User: The lone cysteine of this antibiotic biosynthesis monooxygenase from Pseudomonadota sits in a loop between a helix and a strand, where a nanobody is modelled to bind.

Target: MAAGVILEVKAKPGTGDELVAFFRSILPETRAHDGCTSVETLRNSDDPDLVVVVEVWESREQYEKYLAWQRDRGTSARLIGRLAESPSIRHFELTDA

Starting nanobody: EVQLVESGGGLVQPGRSLTLSCAASGFTSDRSRDGWYRQAPGKQRELVAAIFAENTYLADSVKGRFTISRDNAKNSIYLQMNSLRPEDTALYYCARRRFMFLGGGITYWGQGTQVTVSS

Predicted starting complex, target first:
Amino acid sequence: MAAGVILEVKAKPGTGDELVAFFRSILPETRAHDGCTSVETLRNSDDPDLVVVVEVWESREQYEKYLAWQRDRGTSARLIGRLAESPSIRHFELTDA
Amino acid sequence: EVQLVESGGGLVQPGRSLTLSCAASGFTSDRSRDGWYRQAPGKQRELVAAIFAENTYLADSVKGRFTISRDNAKNSIYLQMNSLRPEDTALYYCARRRFMFLGGGITYWGQGTQVTVSS
Repeated sequence: MAAGVILEVKAKPGTGDELVAFFRSILPETRAHDGCTSVETLRNSDDPDLVVVVEVWESREQYEKYLAWQRDRGTSARLIGRLAESPSIRHFELTDA
Repeated sequence: EVQLVESGGGLVQPGRSLTLSCAASGFTSDRSRDGWYRQAPGKQRELVAAIFAENTYLADSVKGRFTISRDNAKNSIYLQMNSLRPEDTALYYCARRRFMFLGGGITYWGQGTQVTVSS
């Protein structure tokens, strides 16, 4: 079953541009990974420090394996170091609506 | 329409090398992931290697032995397979997926090329 993921992150004040640049640098690698079918980065129009990454994966298992891999390499720690608060990750299943 | 044609498979002894080639035709995009999948009899198809822009993915089972590359001018994708093992025996497929918003892209598949590694 295809899995949706919404990652919402709040950059440290005034650093939204740097956060978007960080995602620009790492998300091509994500697009190469097993099971990734879509990754798009959205920035809140009213709060330029708030960024959402919308992902679609072939399965939640593939996404969780990828996330563990990024954690083990220190990429997750580098992301967290740019944030004002803890990241939010929410999991979804795609529907046919 | 995108068409993918694999070549370079064959019967080889363990420890030898093969290079698989995939000639792509039709639409090209800088938002495409190109990959090599393999399927052994009775098993699910698995991603072996992929490339998106300058970034590569290699399955754990082939790291250090296989390399993927892409020649955008020739619209061609290559899998260099070194130190082949009997467990690499499979039908190898080339695939192209164009990344679109919310998973709207289509994956195009080749017909496959057989690789057999046997003593």

How should I read your answers?

Model: Structures and binding outcomes alike are computed predictions, not measurements. Each variant is built on the best design so far and compared with it. Numbering runs sequentially along each chain, without an antibody scheme.

User: In the binder's CDR3, Arg97 rests against target Thr37 and hydrogen-bonds to its backbone. Should I expect R97L to boost binding?

Model: No, expect about the same binding. Leucine keeps the Thr37 contact without the hydrogen bond, suggesting that bond is dispensable here. Arg97 stays.

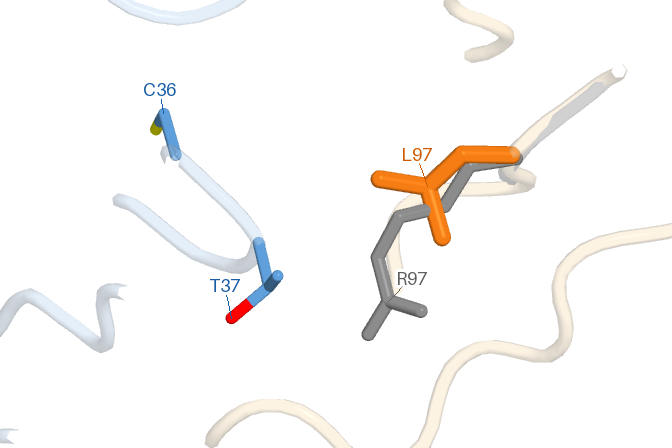
R97L beside target Cys36 and Thr37, with the old side chain gray, the new one orange and target residues blue. Here and below, any dashes link polar atoms that lie close in one sampled model; the description keeps to bonds found in a majority of the models.

User: Does R97T, at that same Thr37 contact, leave binding intact?

Model: No, it impairs predicted binding. Threonine makes no lasting contact, perhaps because it is too short. Binder Leu102 now meets target Val54 and binder Gly105 bonds to the Thr37 backbone, but these do not compensate.

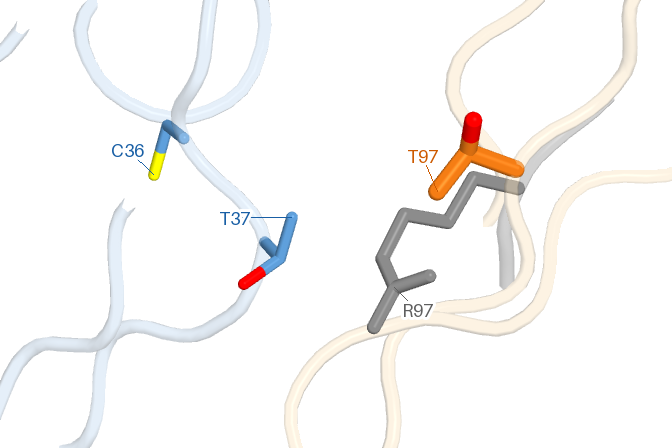
R97T beside target Cys36 and Thr37.

User: Binder Phe52, in CDR2, lies against the target helix at Pro28, Arg31 and Ala32. How does F52W alter the interaction?

Model: The predicted interaction is greatly diminished. No reliable binding pose emerges, possibly because tryptophan is too bulky for this spot.

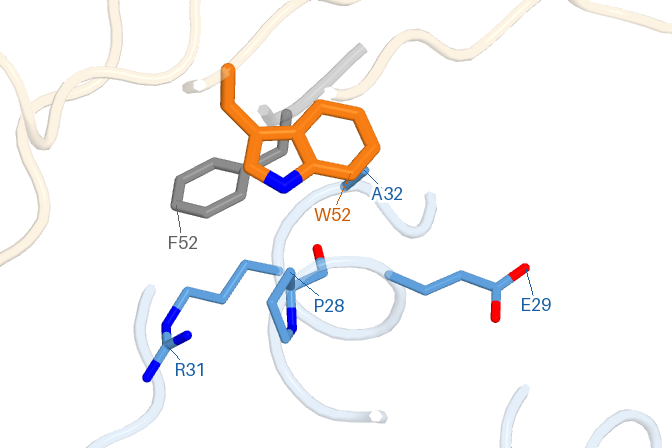
F52W beside target Pro28, Glu29, Arg31 and Ala32.

User: Binder Tyr57, also in CDR2, covers target Ala32, His33 and Asp34. Should I prioritize Y57I?

Model: No, predicted binding falls. Isoleucine trades Asp34 for target Trp69. Binder Tyr37 gains a hydrogen bond to Asp34, but polar links to target Thr37, Ser38 and Glu40 disappear. A flat ring may seat the binder better.

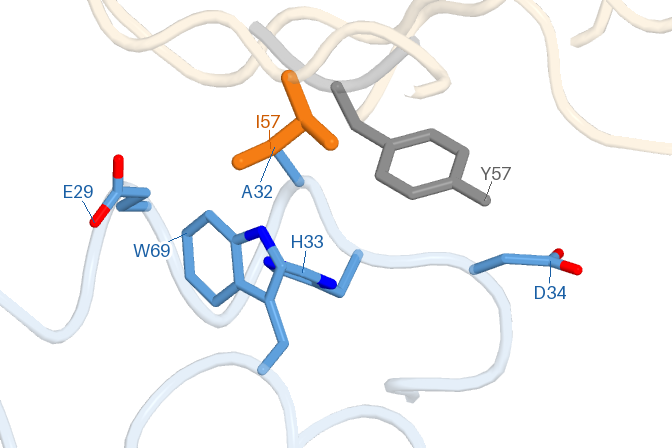
Y57I with target Glu29, Ala32, His33, Asp34 and Trp69.

User: Binder Phe99, in CDR3, touches target Arg31, Cys36, Thr37 and Ser38. How would binding shift with F99Y?

Model: It would be expected to weaken. Tyrosine keeps Arg31 and hydrogen-bonds to target Glu40 and the Val39 backbone, while other binder residues lose bonds to Cys36, Thr37 and Ser38. Satisfying the hydroxyl may pull the ring out of place.

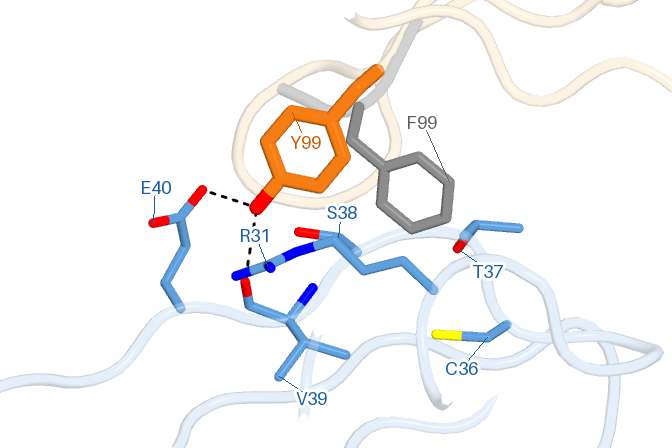
F99Y with target Arg31 and Cys36 through Glu40.

User: Binder Arg31, in CDR1, forms a salt bridge with target Glu40 near the target's own Arg31. The backbone of binder Gly103 bonds to target Ser38. Should I expect R31D with G103V to boost binding?

Model: No, expect a steep decline, with no dependable pose. Aspartate could repel Glu40, or valine could distort CDR3; the pair leaves the cause unresolved.

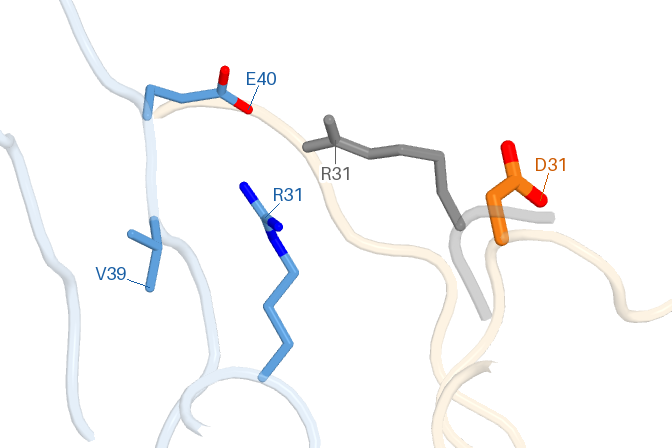
R31D with target Arg31, Val39 and Glu40.

User: Binder Arg33, in CDR1, touches target Ala32 and bonds to the backbone of target Arg31, His33 and Cys36. Does R33Q, with F52T at the helix contact, leave binding intact?

Model: No, predicted binding is severely impaired, and the binder's placement becomes uncertain. Losing arginine's reach, the aromatic ring or both could explain it.

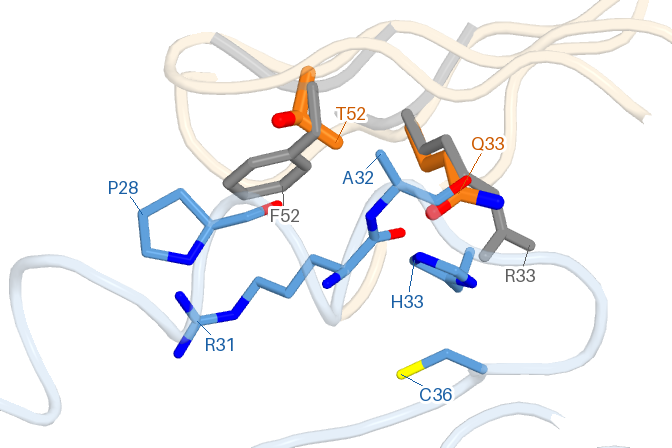
R33Q and F52T laid onto the earlier pose, with target Pro28, Arg31, Ala32, His33 and Cys36.

User: Beside Phe52 in CDR2, Asn55 meets the target helix at Pro28 and Glu29. How do F52Y and N55A together alter the interaction?

Model: The predicted interaction is enhanced, and both changes carry forward. Each position keeps its partners, while binder Arg31 loses both its Glu40 salt bridge and its closeness to target Arg31. The contacts do not clearly explain the gain, and neither change can take sole credit.

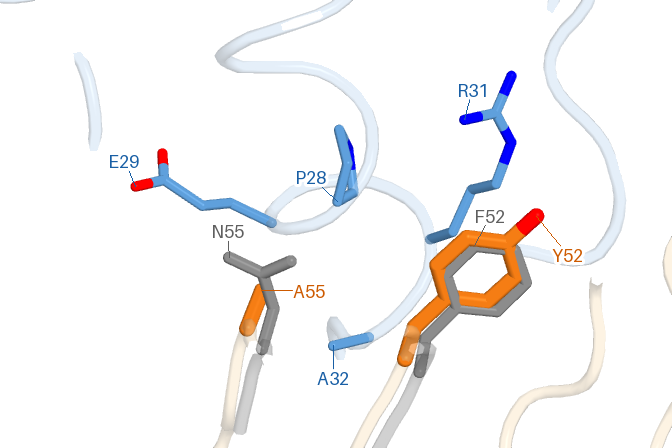
F52Y and N55A with target Pro28, Glu29, Arg31 and Ala32.

User: Binder Ala55 now touches target Pro28 and Glu29, while binder Leu102 touches target Val56 and bonds through its backbone to Ser38. Should I prioritize A55W with L102N?

Model: No, predicted binding falls sharply, leaving no convincing pose. Tryptophan may crowd the helix, and asparagine may forfeit a hydrophobic contact.

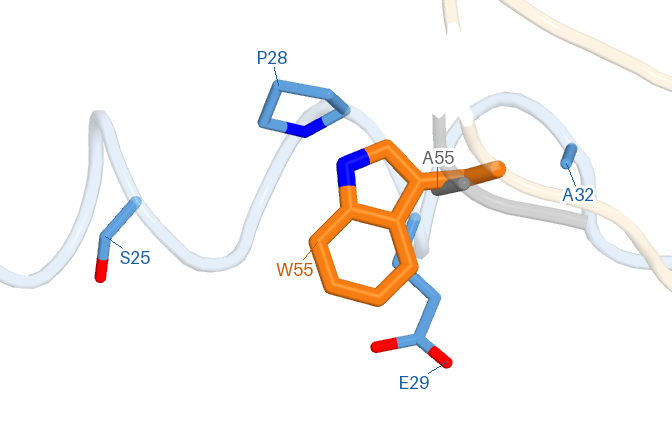
A55W with target Ser25, Pro28, Glu29 and Ala32.

User: Binder Tyr57 still covers target Ala32 through Asp34, and Phe101 in CDR3 leans on target Glu40. How would binding shift with Y57W and F101G?

Model: It is predicted to strengthen, making this the best design so far. Tryptophan covers the same residues, the Gly101 backbone bonds to target Ser38 and Glu40, and binder Leu102 settles against Glu40 and Val54. A broader ring and a more flexible loop could both contribute.

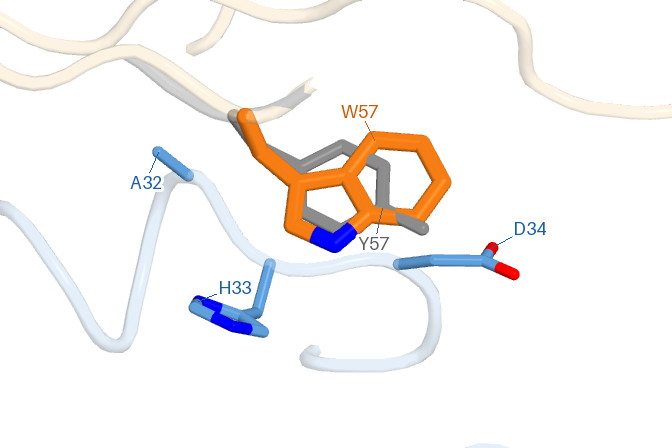
Y57W with target Ala32, His33 and Asp34.

User: Binder Gly105, in CDR3, has no consistent target contact. Should I expect G105S to boost binding?

Model: Yes, a boost is predicted, and the change is kept. Serine hydrogen-bonds to the target's Thr37 backbone. Binder Arg97 moves its bond from there to the Cys36 backbone and gains a salt bridge with target Glu58. Binder Arg33 loses its bonds to target Arg31 and Cys36 but now rests against that arginine. The small hydroxyl plausibly anchors CDR3 to the strand.

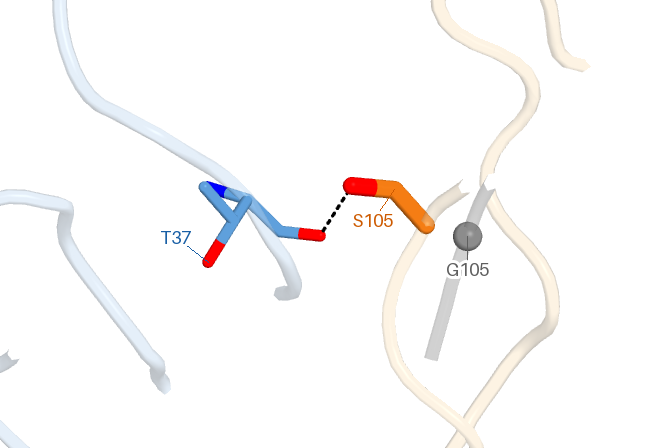
G105S beside target Thr37.

User: Binder Ala55 meets target Pro28 and Glu29, and binder Phe99 spans target Arg31 and Cys36 through Ser38. Does A55S with F99Y leave binding intact?

Model: No, it greatly impairs predicted binding. Serine keeps alanine's partners, but tyrosine loses Cys36 and binder Arg33 leaves target Arg31. The ring hydroxyl again looks unwelcome, though serine may share the blame.

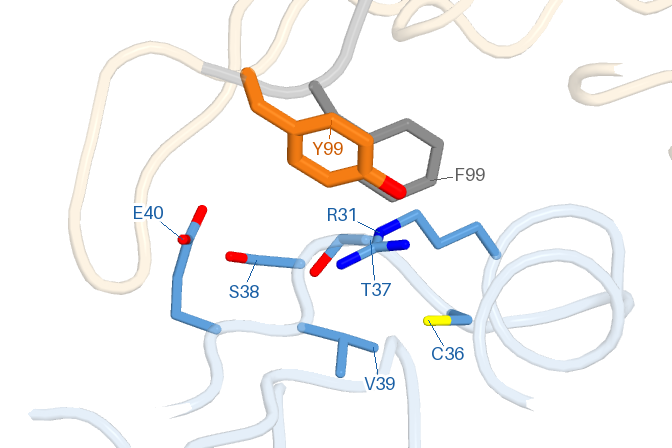
F99Y with target Arg31 and Cys36 through Glu40.

User: Binder Tyr52 lies on target Pro28, Arg31 and Ala32, and binder Gly101 bonds to target Ser38. How do Y52M and G101D alter the interaction?

Model: The modelled interaction is greatly diminished. Methionine retains the helix contacts, but aspartate loses the Ser38 bond and sits near target Glu40, while binder Leu102 leaves Glu40 and Val54. Charge repulsion is a plausible cause, although losing the ring may also matter.

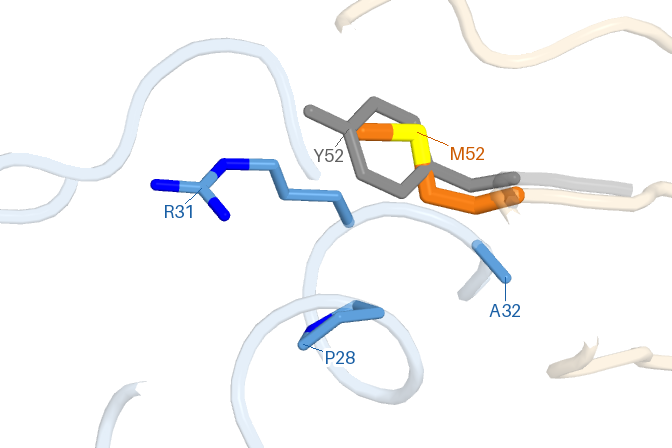
Y52M with target Pro28, Arg31 and Ala32.

User: Binder Trp57 covers target Ala32 through Asp34 and now hydrogen-bonds to His33. Binder Arg97 engages target Cys36, Thr37 and Glu58. Should I prioritize W57F with R97K?

Model: No, predicted binding falls. Phenylalanine covers the same patch without the His33 bond, and lysine keeps only the Cys36 bond. Either loss could outweigh a new salt bridge between binder Asp60 and target Lys65.

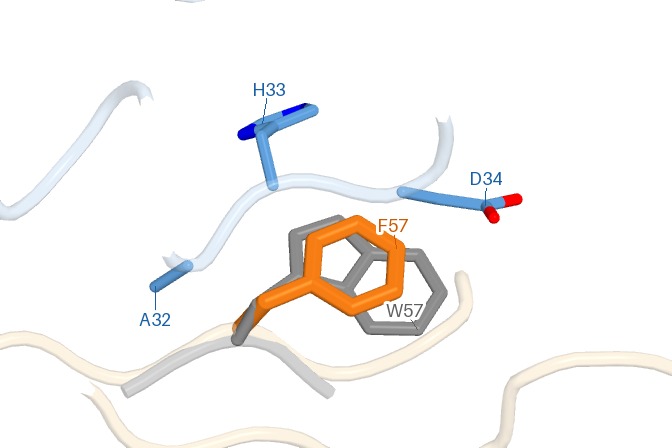
W57F with target Ala32, His33 and Asp34.

User: How would binding shift with Y52D, which replaces the ring on target Pro28, Arg31 and Ala32?

Model: It is predicted to weaken drastically, with no trustworthy pose. A short, charged side chain probably cannot cover the nonpolar proline and alanine.

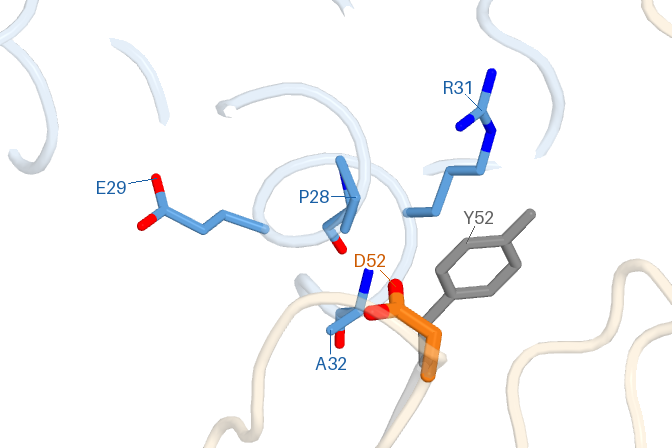
Y52D laid onto the earlier pose, with target Pro28, Glu29, Arg31 and Ala32.

User: Should I expect a boost from W57H, where tryptophan covers the target loop and bonds to His33?

Model: No, expect a decline. Histidine still touches target Ala32 through Asp34 but loses the hydrogen bond. Binder Arg33 slips off target Arg31, though binder Asp60 pairs with target Lys65. The smaller ring probably covers the patch less fully.

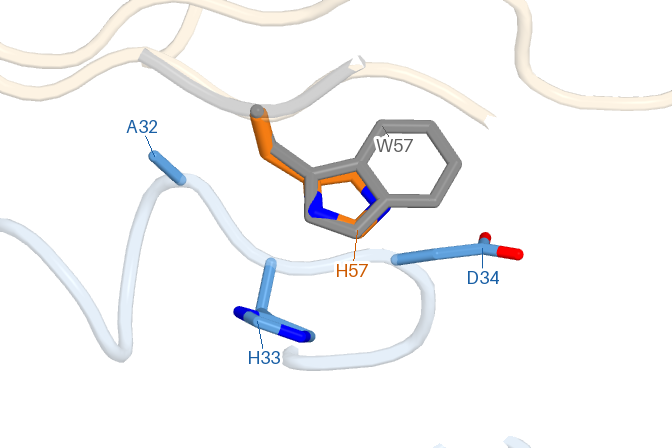
W57H with target Ala32, His33 and Asp34.

User: Does W57H leave binding intact when joined by R97K, at the contact with target Cys36, Thr37 and Glu58?

Model: No, the pair impairs predicted binding. Histidine now bonds to target His33 but loses Asp34, lysine holds only Cys36, and binder Arg33 regains its bond to the target's Arg31 backbone. The His33 bond alone seems insufficient, though lysine complicates the comparison.

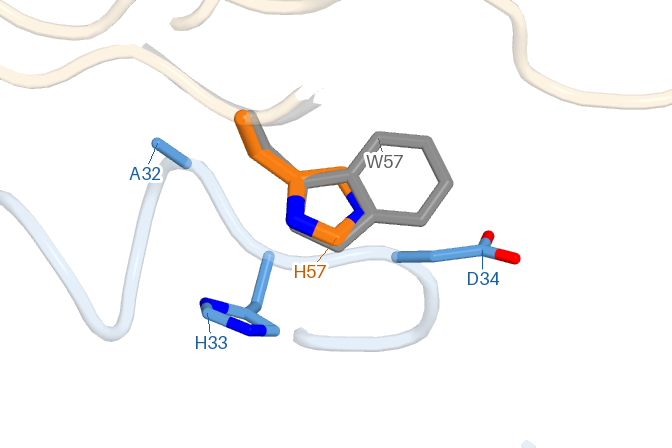
W57H with target Ala32, His33 and Asp34.

User: Binder Trp57 bonds to target His33, and binder Ser105 to the target's Thr37 backbone. How do W57V and S105T alter the interaction?

Model: The predicted interaction is greatly diminished. Valine loses the His33 bond and the Asp34 contact. Threonine touches Thr37 without bonding, and binder Arg97 no longer rests there. Reduced loop coverage and crowding by threonine's methyl group may both contribute.

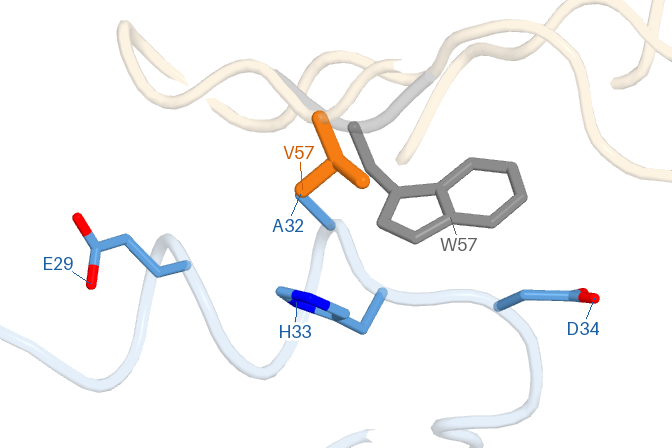
W57V with target Glu29, Ala32, His33 and Asp34.

User: Which design is best overall?

Model: The one carrying F52Y, N55A, Y57W, F101G and G105S. Its predicted binding is far better than the starting nanobody's, and its interface is modelled with confidence.

Final nanobody: EVQLVESGGGLVQPGRSLTLSCAASGFTSDRSRDGWYRQAPGKQRELVAAIYAEATWLADSVKGRFTISRDNAKNSIYLQMNSLRPEDTALYYCARRRFMGLGGSITYWGQGTQVTVSS

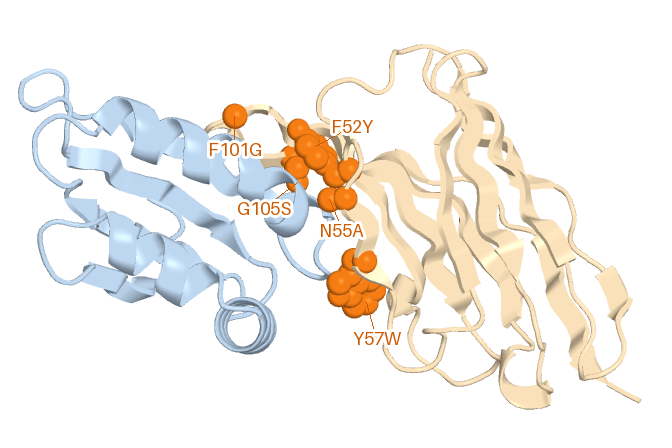
The final complex, with the target pale blue, the binder pale orange and side chains that differ from the start as orange spheres.

User: What does this target want from a binder?

Model: The predictions favor aromatic cover over the target's helix and loop: tyrosine or phenylalanine at binder position 52, a small neighbor at 55, tryptophan at 57 and phenylalanine at 99. Along the strand, they favor Gly101 and Ser105 for close hydrogen bonding, with Leu102 supplying nonpolar contact. Binder Arg33 and Arg97 reach the target's loop backbone, while binder Arg31 and Arg97 pair with target Glu40 and Glu58, respectively.

They disfavor tryptophan or aspartate at 52, isoleucine or histidine at 57, threonine at 97 and tyrosine at 99. Paired changes also argue, less directly, against bulk at 55, branching at 105 and acidic side chains near target Glu40.